The target is an antibiotic biosynthesis monooxygenase from Zavarzinia aquatilis, or possibly one domain of it.

Target sequence: MLGLIATMRIQDGKTAEFERVFLDLAAKVRANEPGNLTYQLTRSRAEPNTYKVLEIYSDEAAFKAHGASDHFKAAGPALGSVLAGRPDLEILDGIVGA

The binder is an antibody Fv, with a heavy chain (HC) and a light chain (LC), each numbered sequentially.

Starting design: VH: QVQLVQSGAEVKKPGASVKVSCKASGYGSLKDYIHWVRQAPGQGLEWMGEINLLVDGTNYNEKFKSRVTMTRDTSTSTVYMELSSLRSEDTAVYYCARETGYWSFGLWGQGTTVTVSS VL: DIQMTQSPSSLSASVGDRVTITCRASQGISFHVAWYQQKPGKAPKLLIYSADKLETGVPSRFSGSGSGTDFTFTISSLQPEDIATYYCQQWLFFTVTFGQGTKLEIK

The site spans a helical stretch around target K73 to G80, the following loop through R86, and nearby Q11 and I91. Initially, HC E50 and E99 form salt bridges with R86, while LC F93 and F94 lie against the helix. Residues marked HC or LC belong to the binder, and their unmarked partners to the target. Every structure here is a computed model, and every outcome is a prediction rather than a measurement.

## Trial 1

HC L54 grazes L89 and I91, HC W103 covers L83 through R86, and LC F31 meets Q11. Together, HC L54F, HC W103F and LC F31Y would impair recognition of the target. True?

True, recognition is predicted to suffer. The variant has no reliably modelled placement, so its contacts cannot explain why. The starting design remains the current lead.

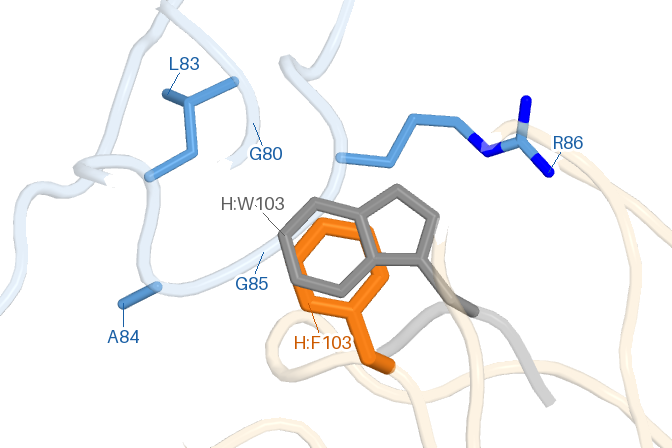
HC W103F beside target G80 and L83 to R86, with the old side chain gray, the new one orange and target residues blue. The close-ups each come from a single predicted structure, whose polar contacts are dashed; a bond that most other predictions lack is treated as absent in the text.

## Trial 2

HC D56 brushes K64, LC F31 meets Q11, LC H32 hydrogen-bonds to the G80 backbone, and LC F93 rests on G76 and P77. Does a variant with HC D56S, LC F31L, LC H32F and LC F93M hold the target more tightly?

Seemingly not; its predicted grip loosens, and it is dropped. HC S56 and LC L31 find no lasting partner, LC F32 lies against A84, and LC M93 meets G76 and G80. Phenylalanine cannot supply histidine's hydrogen bond, which may contribute to the loss.

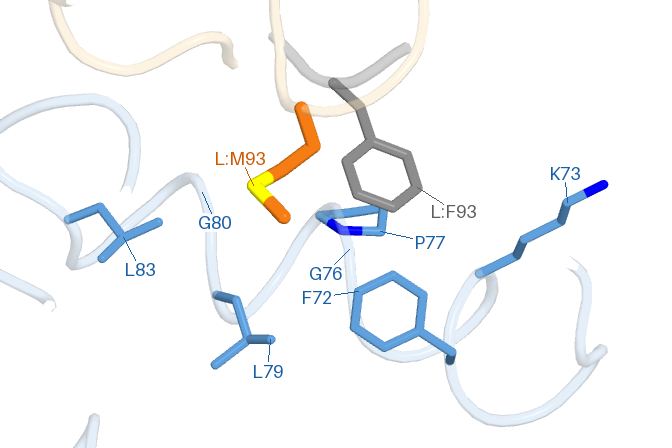
LC F93M near target F72, G76, P77, G80 and L83.

## Trial 3

LC I29 makes no consistent contact with the target. Is binding preserved, improved or reduced following LC I29V?

Improved, the prediction says, and this becomes the current lead. Valine stays clear of the target too, but LC F93 gains L83 and LC F94 gains G76. The smaller side chain may let the neighboring loops settle closer to the helix.

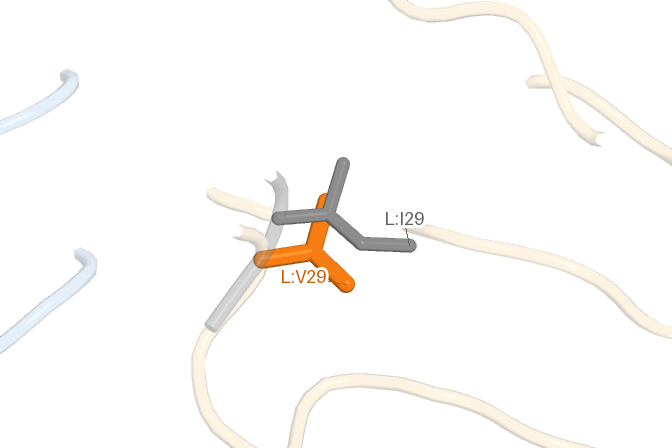
LC I29V, with no target residue close enough to draw.

## Trial 4

HC G101 shares a backbone hydrogen bond with R86, HC W103 covers L83, G85 and R86, and LC E55 has no regular partner. Combining HC G101P, HC W103F and LC E55Q would weaken recognition. True?

Not true; predicted recognition improves, and all three are carried forward. HC P101 and F103 keep their predecessors' contacts, while LC Q55 remains uninvolved. HC D56 gains a salt bridge with K64 and LC H32 a hydrogen bond to the L83 backbone, though HC Y33 leaves R86 and HC Y102 leaves G85. Proline may stiffen the loop in a useful shape, but its effect is not isolated.

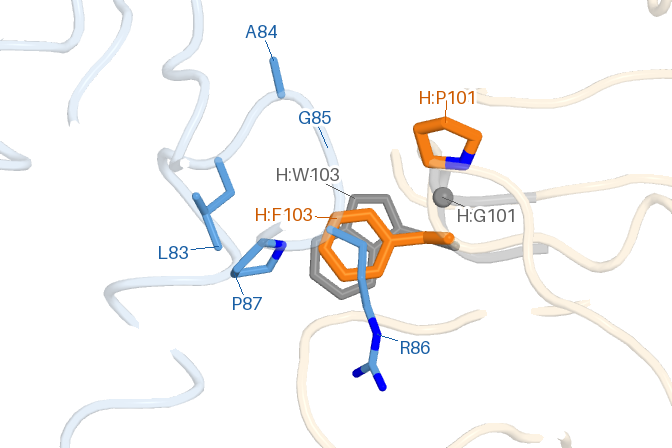
HC W103F and G101P beside target L83 to P87.

## Trial 5

HC Y102 skims A84 and G85, HC F103 covers L83, G85 and R86, and LC W91 flanks R86. Do HC Y102F, HC F103K and LC W91Q tighten the hold?

Seemingly not; the predicted hold is far weaker, so the current lead stays. HC F102 only skims A84, HC K103 keeps just G85, and LC Q91 hardly reaches R86. Aromatic faces suit arginine's flat, charged group, so replacing them with polar chains, one also positive, is a likely cost.

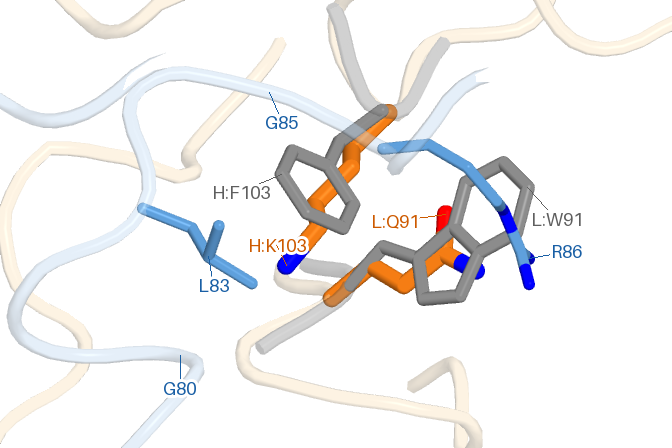
HC F103K and LC W91Q near target G80, L83, G85 and R86.

## Trial 6

HC L54 now lies against I91. Does HC L54E preserve, improve or reduce binding?

It sharply reduces predicted binding and is not kept. Glutamate still meets I91, but LC F93 loses G80 and L83, and HC V55 loses L2. A charge pressed against a hydrophobic side chain may be unfavorable with these particular neighbors.

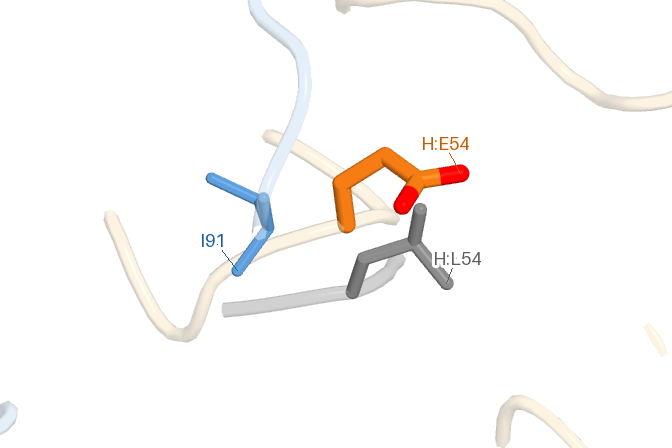
HC L54E beside target I91.

## Trial 7

HC D32 has no regular partner, LC S30 hydrogen-bonds to Q11, LC F31 leans on Q11, and LC F94 contacts F72, K73 and G76. HC D32Q with LC S30Y, F31S and F94H would impair recognition. True?

True, predicted recognition falls steeply, and the variant is discarded. The antibody shifts position: HC Q32 grazes P87 to L89, LC Y30 meets S81, and LC S31 and H94 lose touch with the target. Giving up anchors on both Q11 and the helix could explain the movement.

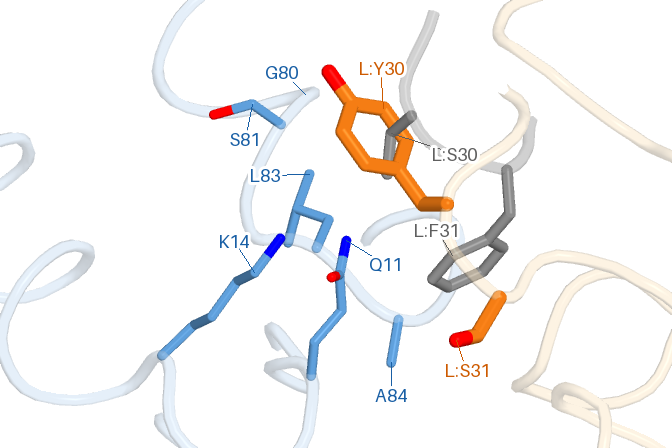
LC S30Y and F31S near target Q11, K14, S81 and A84.

## Trial 8

HC D32 lacks a lasting partner in the current lead. Does the HC D32H variant grip more tightly?

Seemingly not; its predicted grip stays similar, and the current lead stands. Histidine finds no partner either, and only the contact between HC V55 and L2 disappears. This position appears to contribute little with either residue.

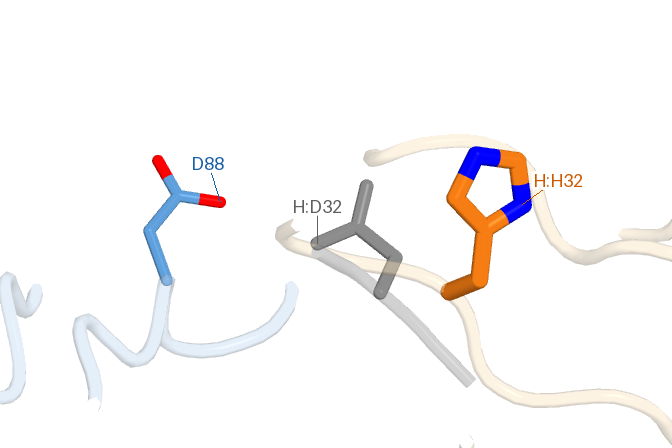
HC D32H near target D88.

## Trial 9

HC Y33 touches L89, LC F31 meets Q11, LC L92 rests on P77 and G80, and LC F93 contacts F72, G76, L79, G80 and L83. Is binding preserved, improved or reduced after HC Y33K with LC F31W, L92I and F93L?

Greatly reduced in the prediction, so none is kept. The model cannot place this variant with confidence, leaving the cause uncertain. A lysine close to the positive R86 is one suspect.

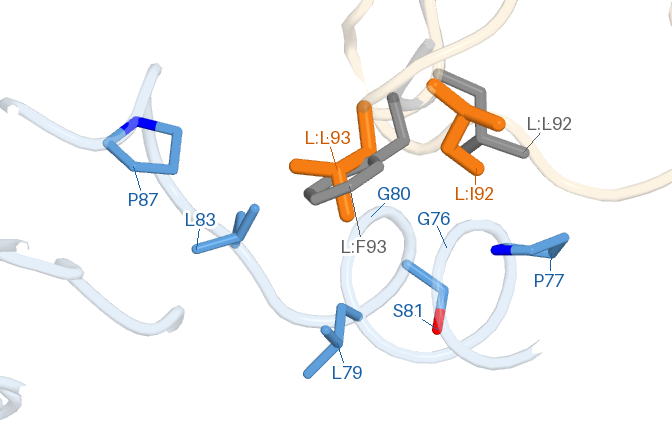
LC F93L and L92I near target G76, P77, L79, G80 and L83.

## Trial 10

HC L54 touches I91, HC G57 has no regular partner, LC F31 meets Q11, and LC F93 spans the surface from F72 to L83. HC L54E and G57L with LC F31I and F93M would harm recognition. True?

Not true; recognition is predicted to improve, and all four enter the current lead. HC E54 only grazes I91, HC L57 reaches F63, LC I31 keeps Q11, and LC M93 trades F72 for P87. HC D56 and LC S30 gain hydrogen bonds involving the backbone, with K64 and S81 respectively, and HC Y33 returns to R86.

HC L54E fares badly alone, so its companions may outweigh it or ease it away from I91. LC F93M also appears in the weaker variant of trial 2, another reason not to credit any single mutation.

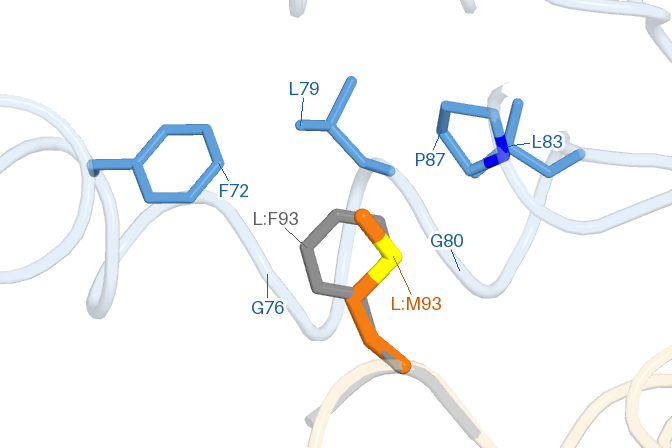
LC F93M near target F72, G76, L79, G80, L83 and P87.

## Trial 11

HC E54 grazes I91, HC F103 covers L83, G85 and R86, LC S30 hydrogen-bonds to Q11 and the S81 backbone, and LC S50 brushes A84. Do HC E54L, HC F103Q, LC S30Y and LC S50A give a firmer hold?

Apparently not; the modelled hold loosens greatly, and the current lead stays. HC L54 regains fuller contact with I91, but HC Q103 loses L83 and LC A50 loses A84. LC Y30 leans on Q11 and A84 without serine's hydrogen bonds, and HC P101 loses its bond to R86. These losses probably outweigh the gain.

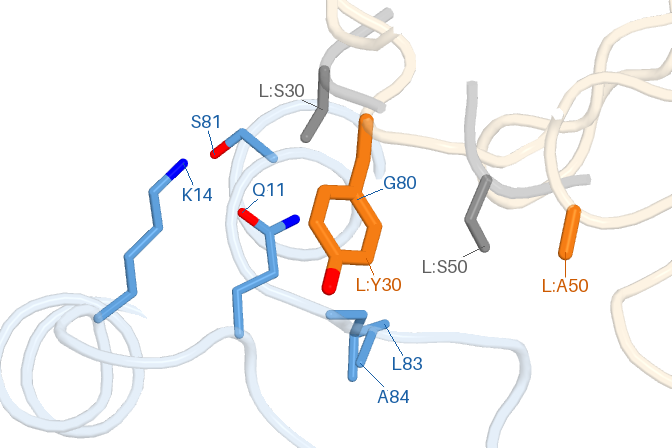
LC S30Y and S50A near target Q11, K14, S81 and A84.

## Trial 12

LC S30 sits against S81, hydrogen-bonding to its backbone and to Q11. Does LC S30D leave binding preserved, improved or reduced?

Reduced, by the prediction, so serine stays. Aspartate keeps the Q11 bond and adds a salt bridge with K14, but loses the S81 backbone bond. HC F103 also leaves L83, and LC M93 leaves P87. The new charge pair apparently cannot make up for serine's hydroxyl, which can donate a hydrogen bond as well as accept one.

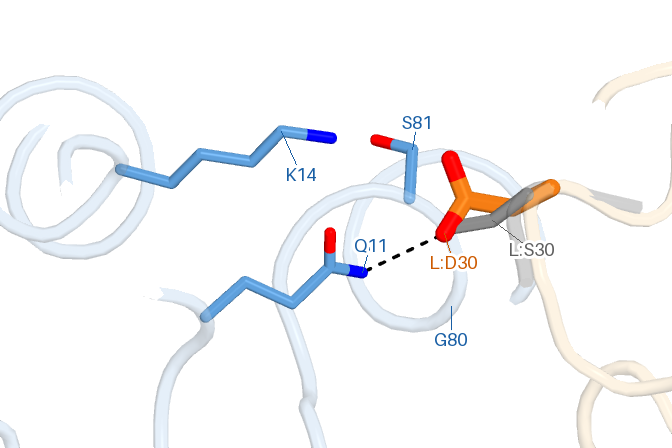
LC S30D near target Q11, K14, G80 and S81.

## Trial 13

HC E50 forms a salt bridge with R86, HC F103 covers L83, G85 and R86, and LC S30 bonds to Q11 and S81. HC E50Y, HC F103L and LC S30L would impair recognition. True?

True, predicted recognition is much poorer, and the variant is dropped. No dependable arrangement emerges to inspect. Tyrosine cannot form the salt bridge, nor leucine serine's hydrogen bonds, so lost polar anchors are a plausible cause.

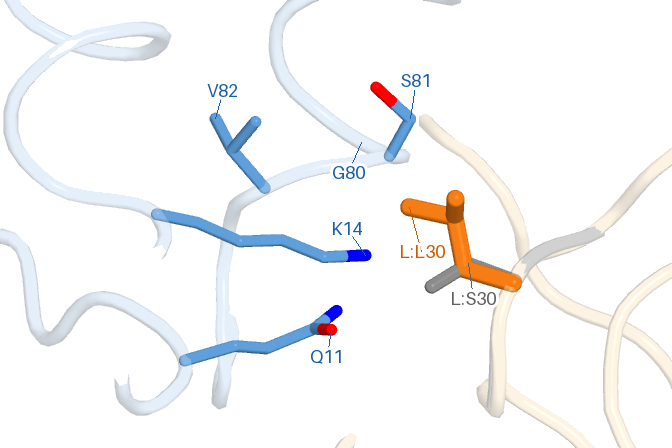
LC S30L, laid onto the current lead's pose, near target Q11, K14, G80, S81 and V82.

## Trial 14

HC V55 touches E60, HC D56 holds K64 through a salt bridge and a backbone hydrogen bond, and HC F103 covers L83, G85 and R86. Does a variant with HC V55N, D56E and F103L cling more tightly?

Seemingly not; its predicted grip is far looser, and it is set aside. HC N55 moves to I91, HC E56 loses K64, HC L103 loses L83, and the bond from HC P101 to R86 disappears. Glutamate keeps aspartate's charge, so side-chain length may matter for meeting K64.

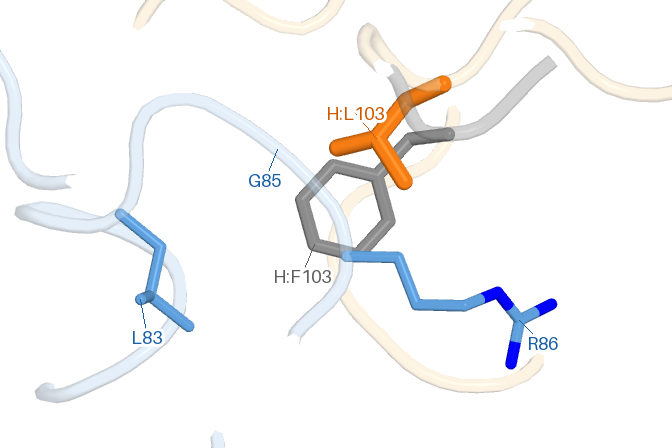
HC F103L beside target L83, G85 and R86.

## Trial 15

HC Y33 lies against R86. Is binding preserved, improved or reduced with HC Y33L?

Strongly reduced in the model, so tyrosine stays. Leucine still touches R86, but contacts reshuffle elsewhere: HC F103 loses L83, LC L92 loses P77, and LC M93 trades G76 for P77. The aromatic ring may both complement arginine and keep the antibody aligned.

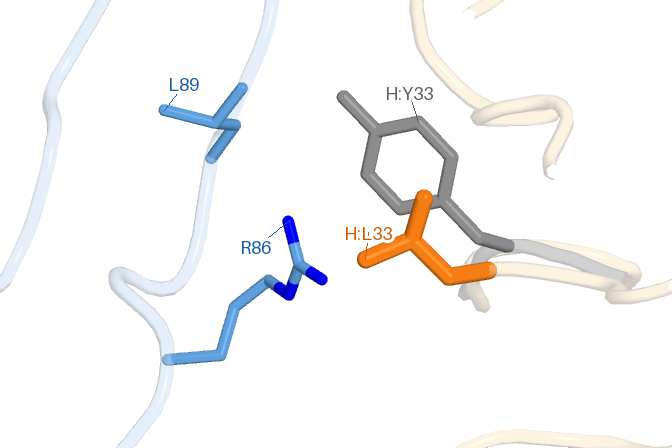
HC Y33L near target R86 and L89.

## Trial 16

HC E54 grazes I91, HC Y102 skims A84 and G85, and LC M93 contacts G76, L79, G80, L83 and P87. HC E54V, HC Y102W and LC M93W would weaken recognition. True?

True, predicted recognition weakens, and the current lead stands. HC V54 and W102 press closer to their partners, while LC W93 gains F72 and loses G80. LC F94 loses F72, so the bulky tryptophan may crowd its neighbor, though the contacts do not settle the cause.

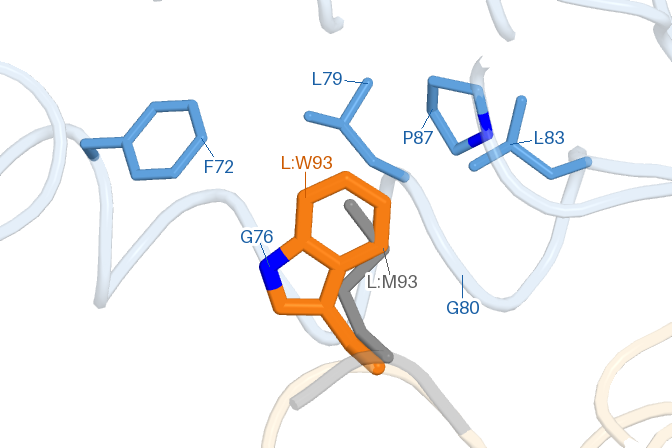
LC M93W near target F72, G76, L79, G80, L83 and P87.

## What this target wants

The best design comes from trial 10 and is predicted to bind far better than the start, with a confidently modelled interface. It carries HC L54E, G57L, G101P and W103F, and LC I29V, F31I, E55Q and F93M.

Final design: VH: QVQLVQSGAEVKKPGASVKVSCKASGYGSLKDYIHWVRQAPGQGLEWMGEINLEVDLTNYNEKFKSRVTMTRDTSTSTVYMELSSLRSEDTAVYYCARETPYFSFGLWGQGTTVTVSS VL: DIQMTQSPSSLSASVGDRVTITCRASQGVSIHVAWYQQKPGKAPKLLIYSADKLQTGVPSRFSGSGSGTDFTFTISSLQPEDIATYYCQQWLMFTVTFGQGTKLEIK

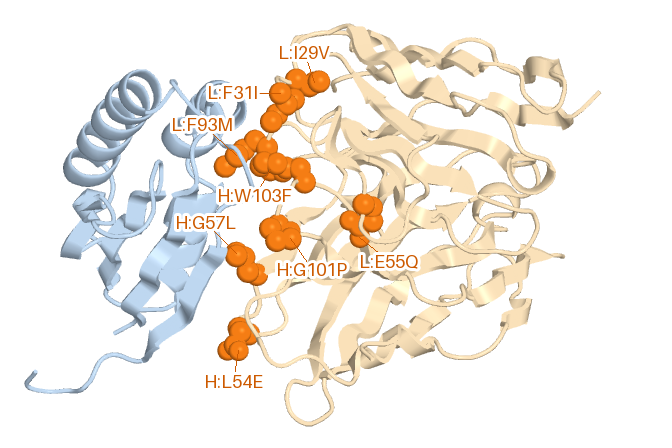
The final complex, with the target pale blue, the binder pale orange and side chains that differ from the start as orange spheres.

The predictions favor surrounding target R86 with acids at HC 50 and 99, aromatic rings at HC 33, HC 103 and LC 91, and a backbone hydrogen bond from HC 101. Along the helix, they favor hydrophobic side chains at LC 92 to 94, where the target's G76 and G80 leave room for close approach. At the edges, the favored design has a small hydroxyl at LC 30 for Q11 and S81, histidine at LC 32 for the G80 and L83 backbone, aspartate at HC 56 for K64, and leucine at HC 57 for F63.

The predictions argue against replacing the ring at HC 33 with leucine, or the serine at LC 30 with aspartate. Variants lacking a ring at HC 103, or placing lysine near R86, also fare badly, although always alongside other mutations. Glutamate at HC 54 is disfavored as a lone change and appears in the best design only with its accompanying mutations.